# Nanobody variants against a bacterial molybdopterin synthase sulfur carrier subunit

Target, the molybdopterin synthase sulfur carrier subunit: MRITVLLFAHLADAFGVRSLSLDLPEGAMAGDVLEALIRRAPQAAPFRDRLAVAVDERYAPADQPLREGAVVAVIPPVSGG

Starting nanobody binder (numbered sequentially, not by an antibody scheme): QVQLVESGGGSVQAGGSLRLSCAASGSDYGFFAMGWYRQAPGKQRELVAAISLAGNTNYADFVKGRFTISRDNAKNTVYLQMNSLKPEDTAVYYCKASDYDPDIPGRLVDYWGQGTQVTVSS

Modelled complex:
């Protein structure tokens, strides 16, 4: 399946883009997006546990299934809560 | 040149068990995803189970807890433990490995094994 990934802040800077298209295997979940980004840009690995994923504008758990054409935002942690 | 070699197929009575293995060579750093598909005669190839490099698993609905996928990243090997086998599980089982193209950002490349026959008799 193919999805759109939205990148922000230091991730956008690291990838040089604010969005990208990403292929995922059949049956992929929201957490697989983070792992795909880290595989492409290993410098993101230290942030793995601090990043949140939103699918179609809603925060999603790592095990949420994805569908063709989903828009997945990878969101850095919010300071101060 | 990536090569995938399946093993562990064969014939078994209904209710029996088999363990499939798929060893990948030609890559020393593992694959983003590995998995098992099956194809019965006259049917389309369908997902059985998949596992990511991080260990996230996905099973087809027909598995219903009977099969377990696992991987050994050090050996570039994926396994499918198949329990409580039914005649409906008779098919050629294919190993698939996927990884990102180094030159085309976001493009996933799939590699397939030759398939191993699983036959479940009643």
């Amino acid at each position: 399946m193919r999805i759109t990934v939205l990148l922000f802040a230091h991730l956008a800077d690291a990838f040089g883009v604010r969005s990208l298209s990403l292929d995922l295997p059949e049956g992929a979940m929201a957490g697989d997006v983070l792992e795909a980004l880290i595989r492409r840009a290993p410098q993101a690995a230290p942030f793995r546990d601090r990043l949140a994923v939103a699918v179609d504008e809603r925060y999603a758990p790592a095990d949420q299934p994805l569908r063709e054409g989903a828009v997945v935002a990878v969101i850095p942690p919010v300071s101060g809560g | 040149q990536v090569q995938l070699v399946e093993s562990g197929g064969g014939s078994v009575q209904a209710g029996g068990s088999l363990r499939l293995s798929c060893a990948a060579s030609g890559s020393d750093y593992g694959f983003f995803a590995m998995g098992w598909y099956r194809q019965a005669p006259g049917k389309q190839r369908e997902l059985v189970a998949a596992i990511s490099l991080a260990g996230n698993t996905n099973y087809a609905d027909f598995v219903k807890g009977r099969f377990t996928i696992s991987r050994d990243n050090a050996k570039n090997t994926v396994y499918l433990q198949m329990n409580s086998l039914k005649p409906e599980d008779t098919a050629v089982y294919y190993c698939k490995a996927s990884d990102y193209d180094p030159d085309i950002p976001g493009r996933l490349v799939d590699y397939w094994g030759q398939g191993t026959q699983v036959t479940v008799s009643s």

All structures and binding outcomes here were predicted by computation, and none was measured.

## Phe32→Val

In the starting design, which served as the first reference, CDR1 residue Phe32 lay against the target's loop residue Pro25 and helix residues Glu35, Ala36 and Arg39. Changing it to valine was predicted to reduce affinity. Val32 touched only Pro25, and the binder's Tyr37 lost its hydrogen bond to target Glu26. Valine was probably too short to bridge loop and helix, so phenylalanine stayed.

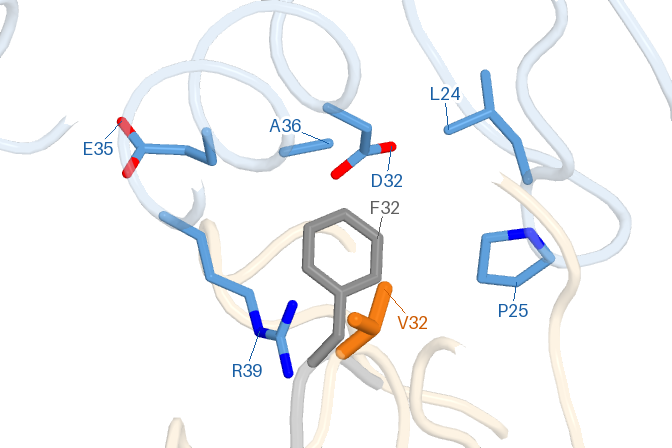
Phe32→Val near target Pro25, Glu35, Ala36 and Arg39, with the old side chain gray, the new one orange and target residues blue. Dashes in these pictures mark polar contacts in a single prediction; a bond that most other predictions lack is treated as absent in the text.

## Phe31→Gln/Tyr100→Met

Phe31 in CDR1 only grazed target Arg39, whereas Tyr100 in CDR3 packed against target Leu22 and Ala36 and hydrogen-bonded to the backbone of Asp23. With both replaced, the modelled association deteriorated sharply. No reliable binding pose emerged. Methionine has neither tyrosine's ring nor its hydroxyl, making it the likelier cause, although the changes were not separated.

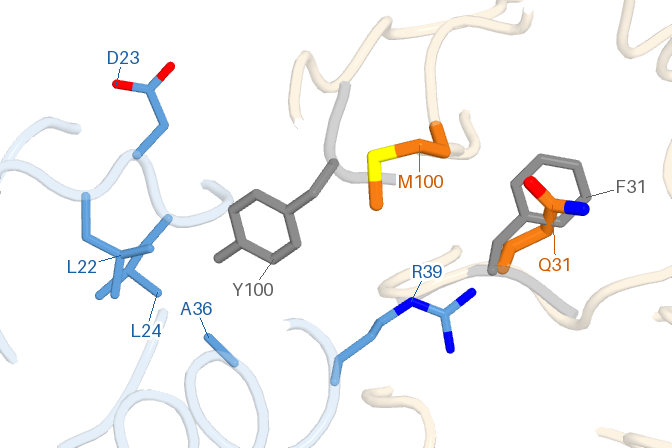
Phe31→Gln/Tyr100→Met laid onto the earlier pose, near target Leu22, Asp23, Ala36 and Arg39.

## Ala33→Arg

Ala33 in CDR1 rested on the target's Pro25. With arginine there, the binder was expected to underperform the reference. The complex could not be modelled with confidence, so no contacts explained the loss. A long, charged side chain may have been hard to accommodate against the proline.

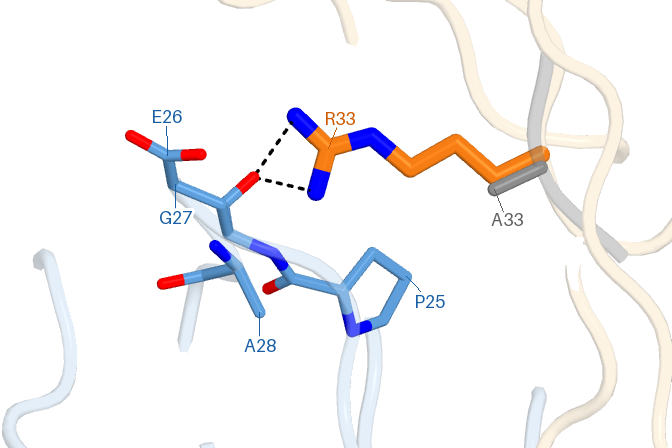
Ala33→Arg beside the target loop from Pro25 to Ala28.

## Gly106→Trp

Gly106 in CDR3 made a backbone-to-backbone hydrogen bond with target Asp23. The tryptophan variant gained predicted affinity and became the reference. Trp106 kept that bond and added packing against the target's Phe15, Leu20, Leu22, Leu37 and Arg40. Its large indole ring probably helped by covering a mostly hydrophobic patch between strand and helices, which glycine had no side chain to reach.

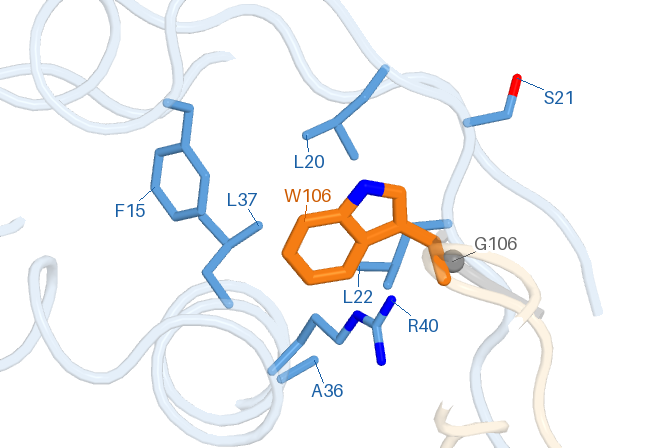
Gly106→Trp among target Phe15, Leu20, Leu22, Leu37 and Arg40.

## Gly30→Leu

Gly30 in CDR1 hydrogen-bonded through its backbone to target Arg39. When the leucine variant was compared with the reference, its computed binding was about equivalent. Leu30 made the same bond and added no packing, suggesting that the main chain did the work here. The change was not kept.

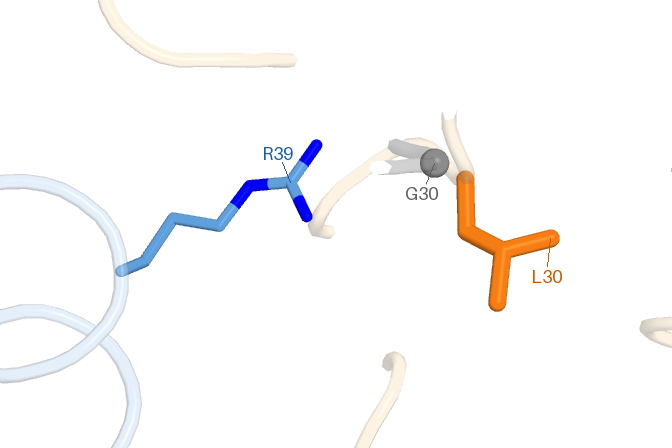
Gly30→Leu next to target Arg39.

## Phe31→Tyr/Phe32→Trp

The binder's Phe31 still only brushed target Arg39, while Phe32 contacted Leu24, Pro25, Glu35, Ala36 and Arg39. Enlarging both side chains was predicted to lower affinity. Tyr31 remained peripheral, and Trp32 reached target Asp32 but lost Leu24. The bigger ring may have sat less snugly between loop and helix, though a cost from Tyr31 could not be excluded.

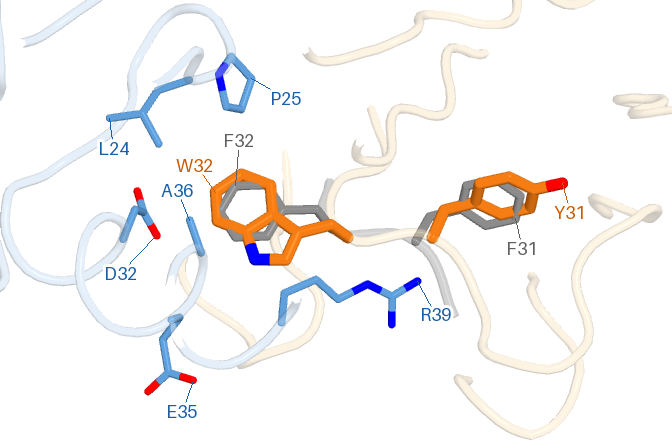
Phe31→Tyr/Phe32→Trp near target Leu24, Pro25, Asp32, Glu35, Ala36 and Arg39.

## Tyr100→Leu

The binder's Tyr100 lay against target Leu22, Ala36 and Arg39 and hydrogen-bonded to the Asp23 backbone. With leucine in its place, the predicted association became far weaker. The model found no dependable pose. This change was made alone, so it pointed directly to the tyrosine: hydrophobicity apparently could not substitute for a flat ring carrying a hydrogen-bonding group.

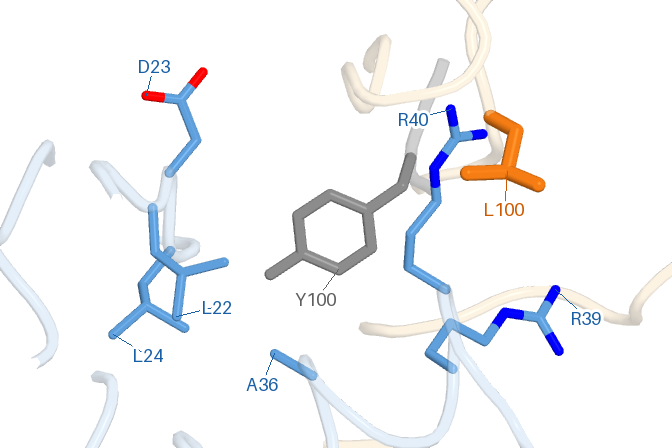
Tyr100→Leu laid onto the earlier pose, near target Leu22, Asp23, Ala36 and Arg39.

## Phe32→Asp

The binder's Phe32 spanned the target surface from Leu24 and Pro25 to Glu35, Ala36 and Arg39. Carrying aspartate instead, the binder was expected to fall far behind the reference. No trustworthy pose was obtained. Although target Arg39 offered a possible charge partner, aspartate would have given up the ring's packing and put a negative charge near nonpolar residues and Glu35.

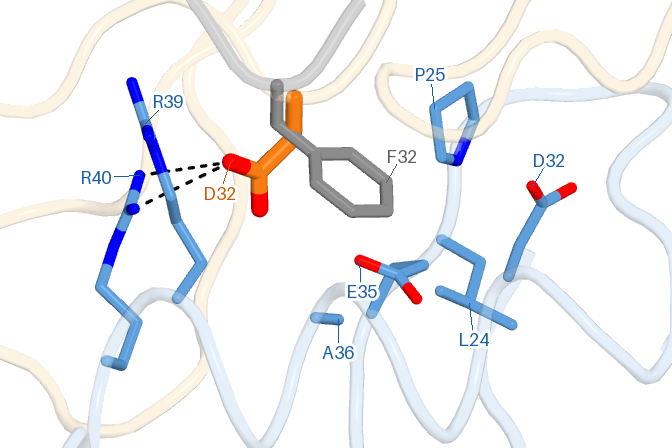
Phe32→Asp near target Leu24, Pro25, Glu35, Ala36 and Arg39.

## Ala33→Leu

The methyl group of binder Ala33 touched target Pro25. The leucine variant gained computed affinity and, still carrying Trp106, became the reference. Leu33 reached both Pro25 and Gly27, and the binder's Tyr37 added packing on target Glu26, as did Asn58 on Met29 and Pro65. Some contacts were lost, including Trp106's backbone bond to target Asp23. Given the arginine result, this position seemed to welcome moderate bulk that was nonpolar.

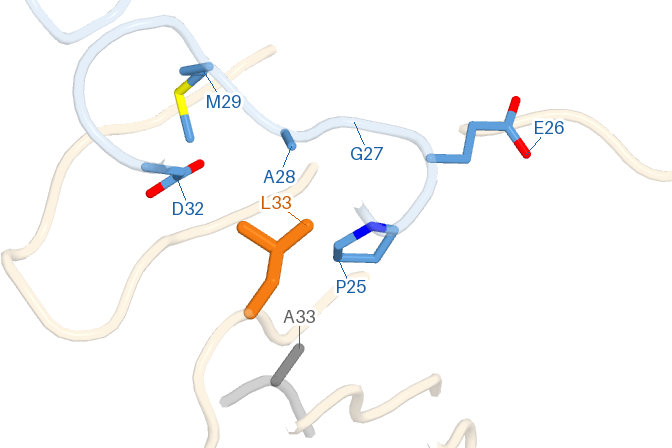
Ala33→Leu beside target Pro25, Glu26 and Gly27.

## Ser52→Asp/Leu108→Met

Ser52 in CDR2 lay at the fringe of target Met29 and Asp32, and Leu108 in CDR3 packed against target Leu24 and Pro25. Set against the reference, the double variant was predicted to bind far worse. Asp52 pressed against Met29 and Asp32, bringing like charges together, while Met108 kept only Pro25. The binder's Phe32 also lost contact with target Glu35, Ala36 and Arg39. Repulsion and poorer packing were both plausible causes.

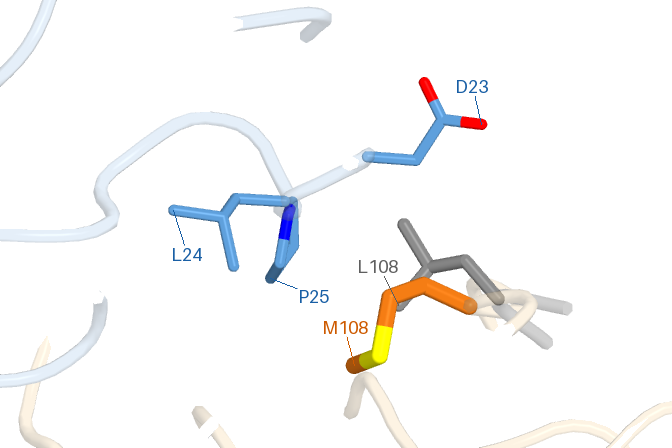
Leu108→Met near target Asp23, Leu24 and Pro25.

## Asn58→Arg/Tyr100→Met

Asn58 in CDR2 hydrogen-bonded to the backbone of target Gly27 and contacted Met29 and Pro65. The binder's Tyr100 bonded to the target's Asp23 backbone and touched Ala36. Changing both was predicted to reduce affinity greatly. The pose was left uncertain, as with the earlier replacements of Tyr100. Losing the tyrosine may have been enough, so little could be concluded about Arg58.

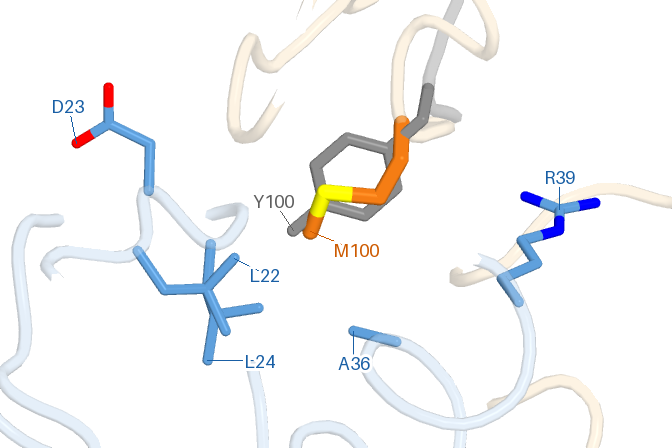
Tyr100→Met near target Leu22, Asp23 and Ala36.

## Phe32→His/Thr57→Lys

The binder's Phe32 now contacted target Leu24, Pro25, Asp32, Glu35, Ala36 and Arg39, while Thr57 in CDR2 scarcely reached Met29 and Asp63. With histidine and lysine introduced, the computed association worsened markedly. No convincing pose was found. Histidine's smaller, more polar ring was probably a poor substitute, consistent with the other changes at binder position 32, but Lys57 was not tested alone.

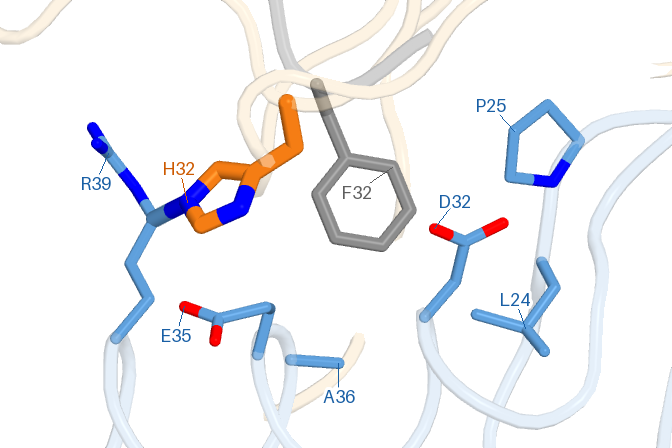
Phe32→His near target Leu24, Pro25, Asp32, Glu35, Ala36 and Arg39.

## Leu108→Gln

The binder's Leu108 sat against target Leu24 and Pro25. With glutamine there, the binder was expected to trail the reference by a wide margin. Gln108 made no consistent target contact, and the binder's Phe32 lost target Arg39. A polar amide probably suited this nonpolar spot badly. Together with the reduced packing of methionine, this suggested that leucine's branched shape might matter too.

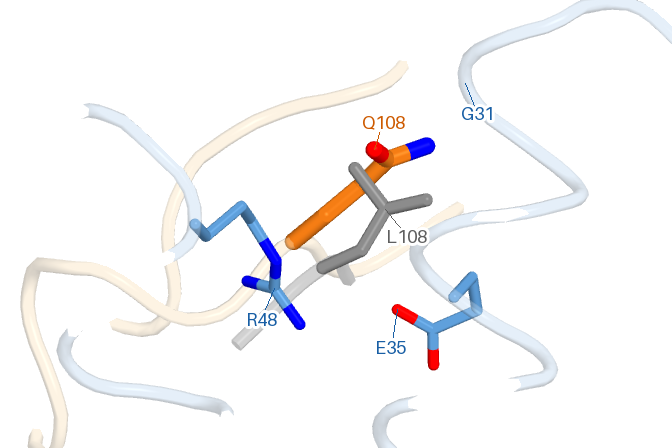
Leu108→Gln with the old binder laid onto the new pose, showing target Gly31, Glu35 and Arg48.

## Ser52→Gly/Leu53→Tyr

In CDR2, Ser52 made only glancing contact with target Met29 and Asp32, as did Leu53 with Arg39. The glycine and tyrosine variant gained predicted affinity, and both changes joined Leu33 and Trp106 in the new reference. Gly52 remained marginal, while Tyr53 packed against Glu35 on the target helix. The ring may have added useful surface, and glycine may have let the loop adjust without placing a charge near target Asp32. Neither change could be credited alone.

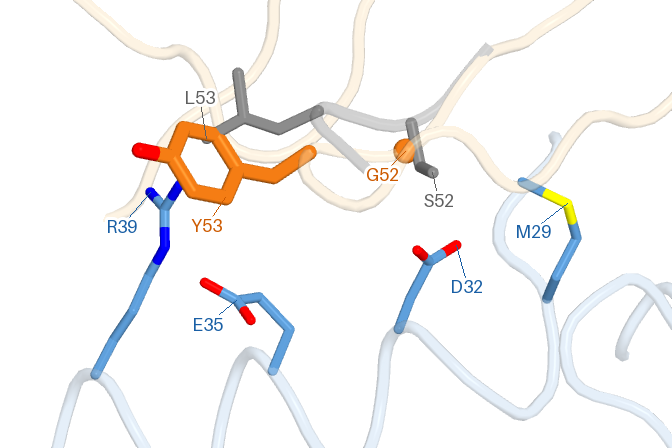
Ser52→Gly/Leu53→Tyr near target Met29, Asp32, Glu35 and Arg39.

## Asn58→Pro

The binder's Asn58 hydrogen-bonded to the target's Gly27 backbone and lay against Met29 and Pro65. In comparison with the reference, the proline variant's modelled binding was far worse. Pro58 retained only Met29, and the binder's Tyr37 lost both its hydrogen bond and its packing with target Glu26. Proline cannot donate a hydrogen bond and restricts the backbone, which likely loosened the hold on this target loop despite contacts regained by binder Ala54 and Trp106.

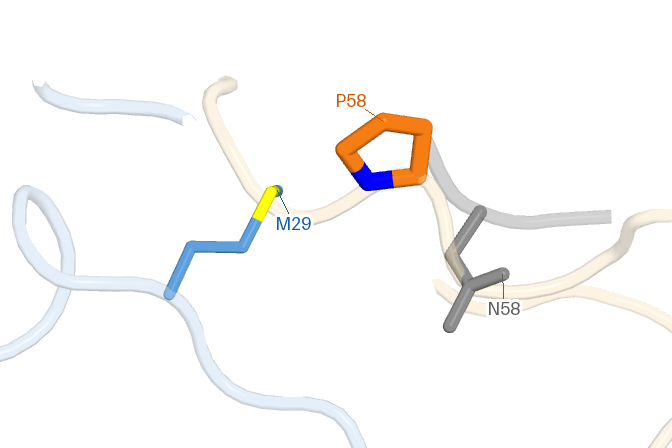
Asn58→Pro with the old binder laid onto the new pose, next to target Met29.

## Pro105→Leu

Pro105 in CDR3 leaned on Arg40 of the target helix. Changing it to leucine was predicted to leave affinity about the same. Leu105 packed against the same arginine, and the binder's Asn56 picked up a hydrogen bond to the target's Ala62 backbone without evident benefit. Either nonpolar side chain seemed adequate, and proline stayed.

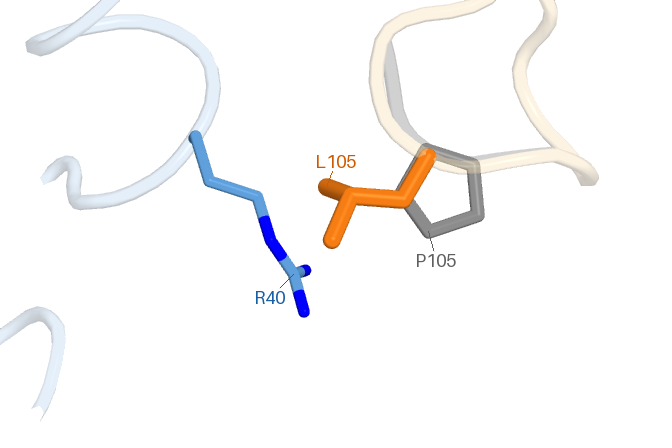
Pro105→Leu next to target Arg40.

## Ser98→Asp

Ser98 in CDR3 touched target Pro25. With aspartate there, the modelled association held roughly steady. Asp98 kept that contact without forming a salt bridge to the target. Elsewhere, binder Leu47 met target Glu26 and binder Asn56 bonded to the Ala62 backbone. The position apparently tolerated either small polar residue, and the reference was unchanged.

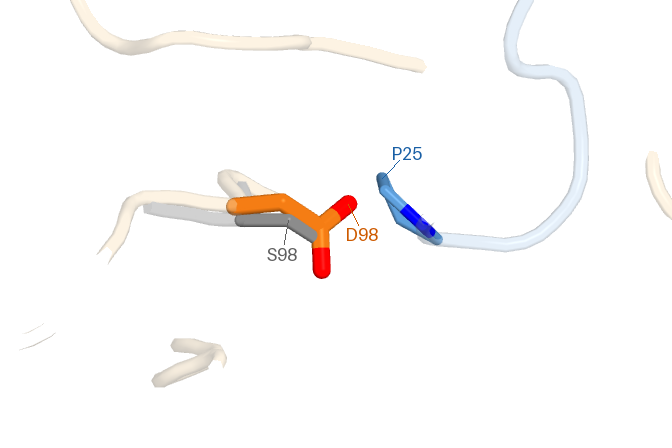
Ser98→Asp next to target Pro25.

## The best design and what the target wants

The best design carried Ala33→Leu/Ser52→Gly/Leu53→Tyr/Gly106→Trp. It was predicted to bind far better than the starting nanobody, with a confidently modelled interface.

Final sequence: QVQLVESGGGSVQAGGSLRLSCAASGSDYGFFLMGWYRQAPGKQRELVAAIGYAGNTNYADFVKGRFTISRDNAKNTVYLQMNSLKPEDTAVYYCKASDYDPDIPWRLVDYWGQGTQVTVSS

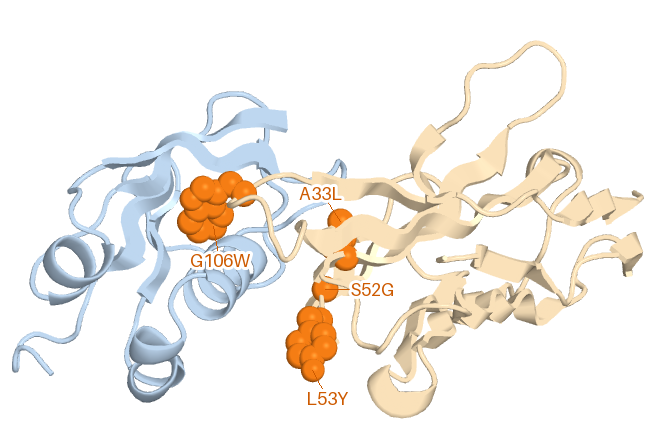
The whole final complex, with the target pale blue, the binder pale orange and side chains that differ from the start as orange spheres.

The predictions favored a largely nonpolar core on the binder. Phe32 bridged the target's Pro25 and the helix bearing Glu35, Ala36 and Arg39, while Trp106 covered the patch around target Phe15, Leu22 and Leu37. Leucines at binder positions 33 and 108 met target Pro25, and Tyr100 combined ring packing with a hydrogen bond to the target's Asp23 backbone.

Around this core, the models favored keeping binder Asn58 as a hydrogen-bond partner for target Gly27, and pairing Gly52 with Tyr53 beside the target helix. The binder's Tyr37 and Asn56 bonded to target Glu26 and Asp32, respectively, and its Asp99 formed a salt bridge with target Arg39, though none of these was varied. Binder positions 30, 98 and 105 tolerated the one substitution tried at each.

The predictions argued against replacing binder Phe32 or Tyr100, and against arginine at 33, proline at 58 or glutamine at 108. Less certainly, because it was tested only alongside another change, they also disfavored an acidic residue at binder position 52, facing the target's Asp32.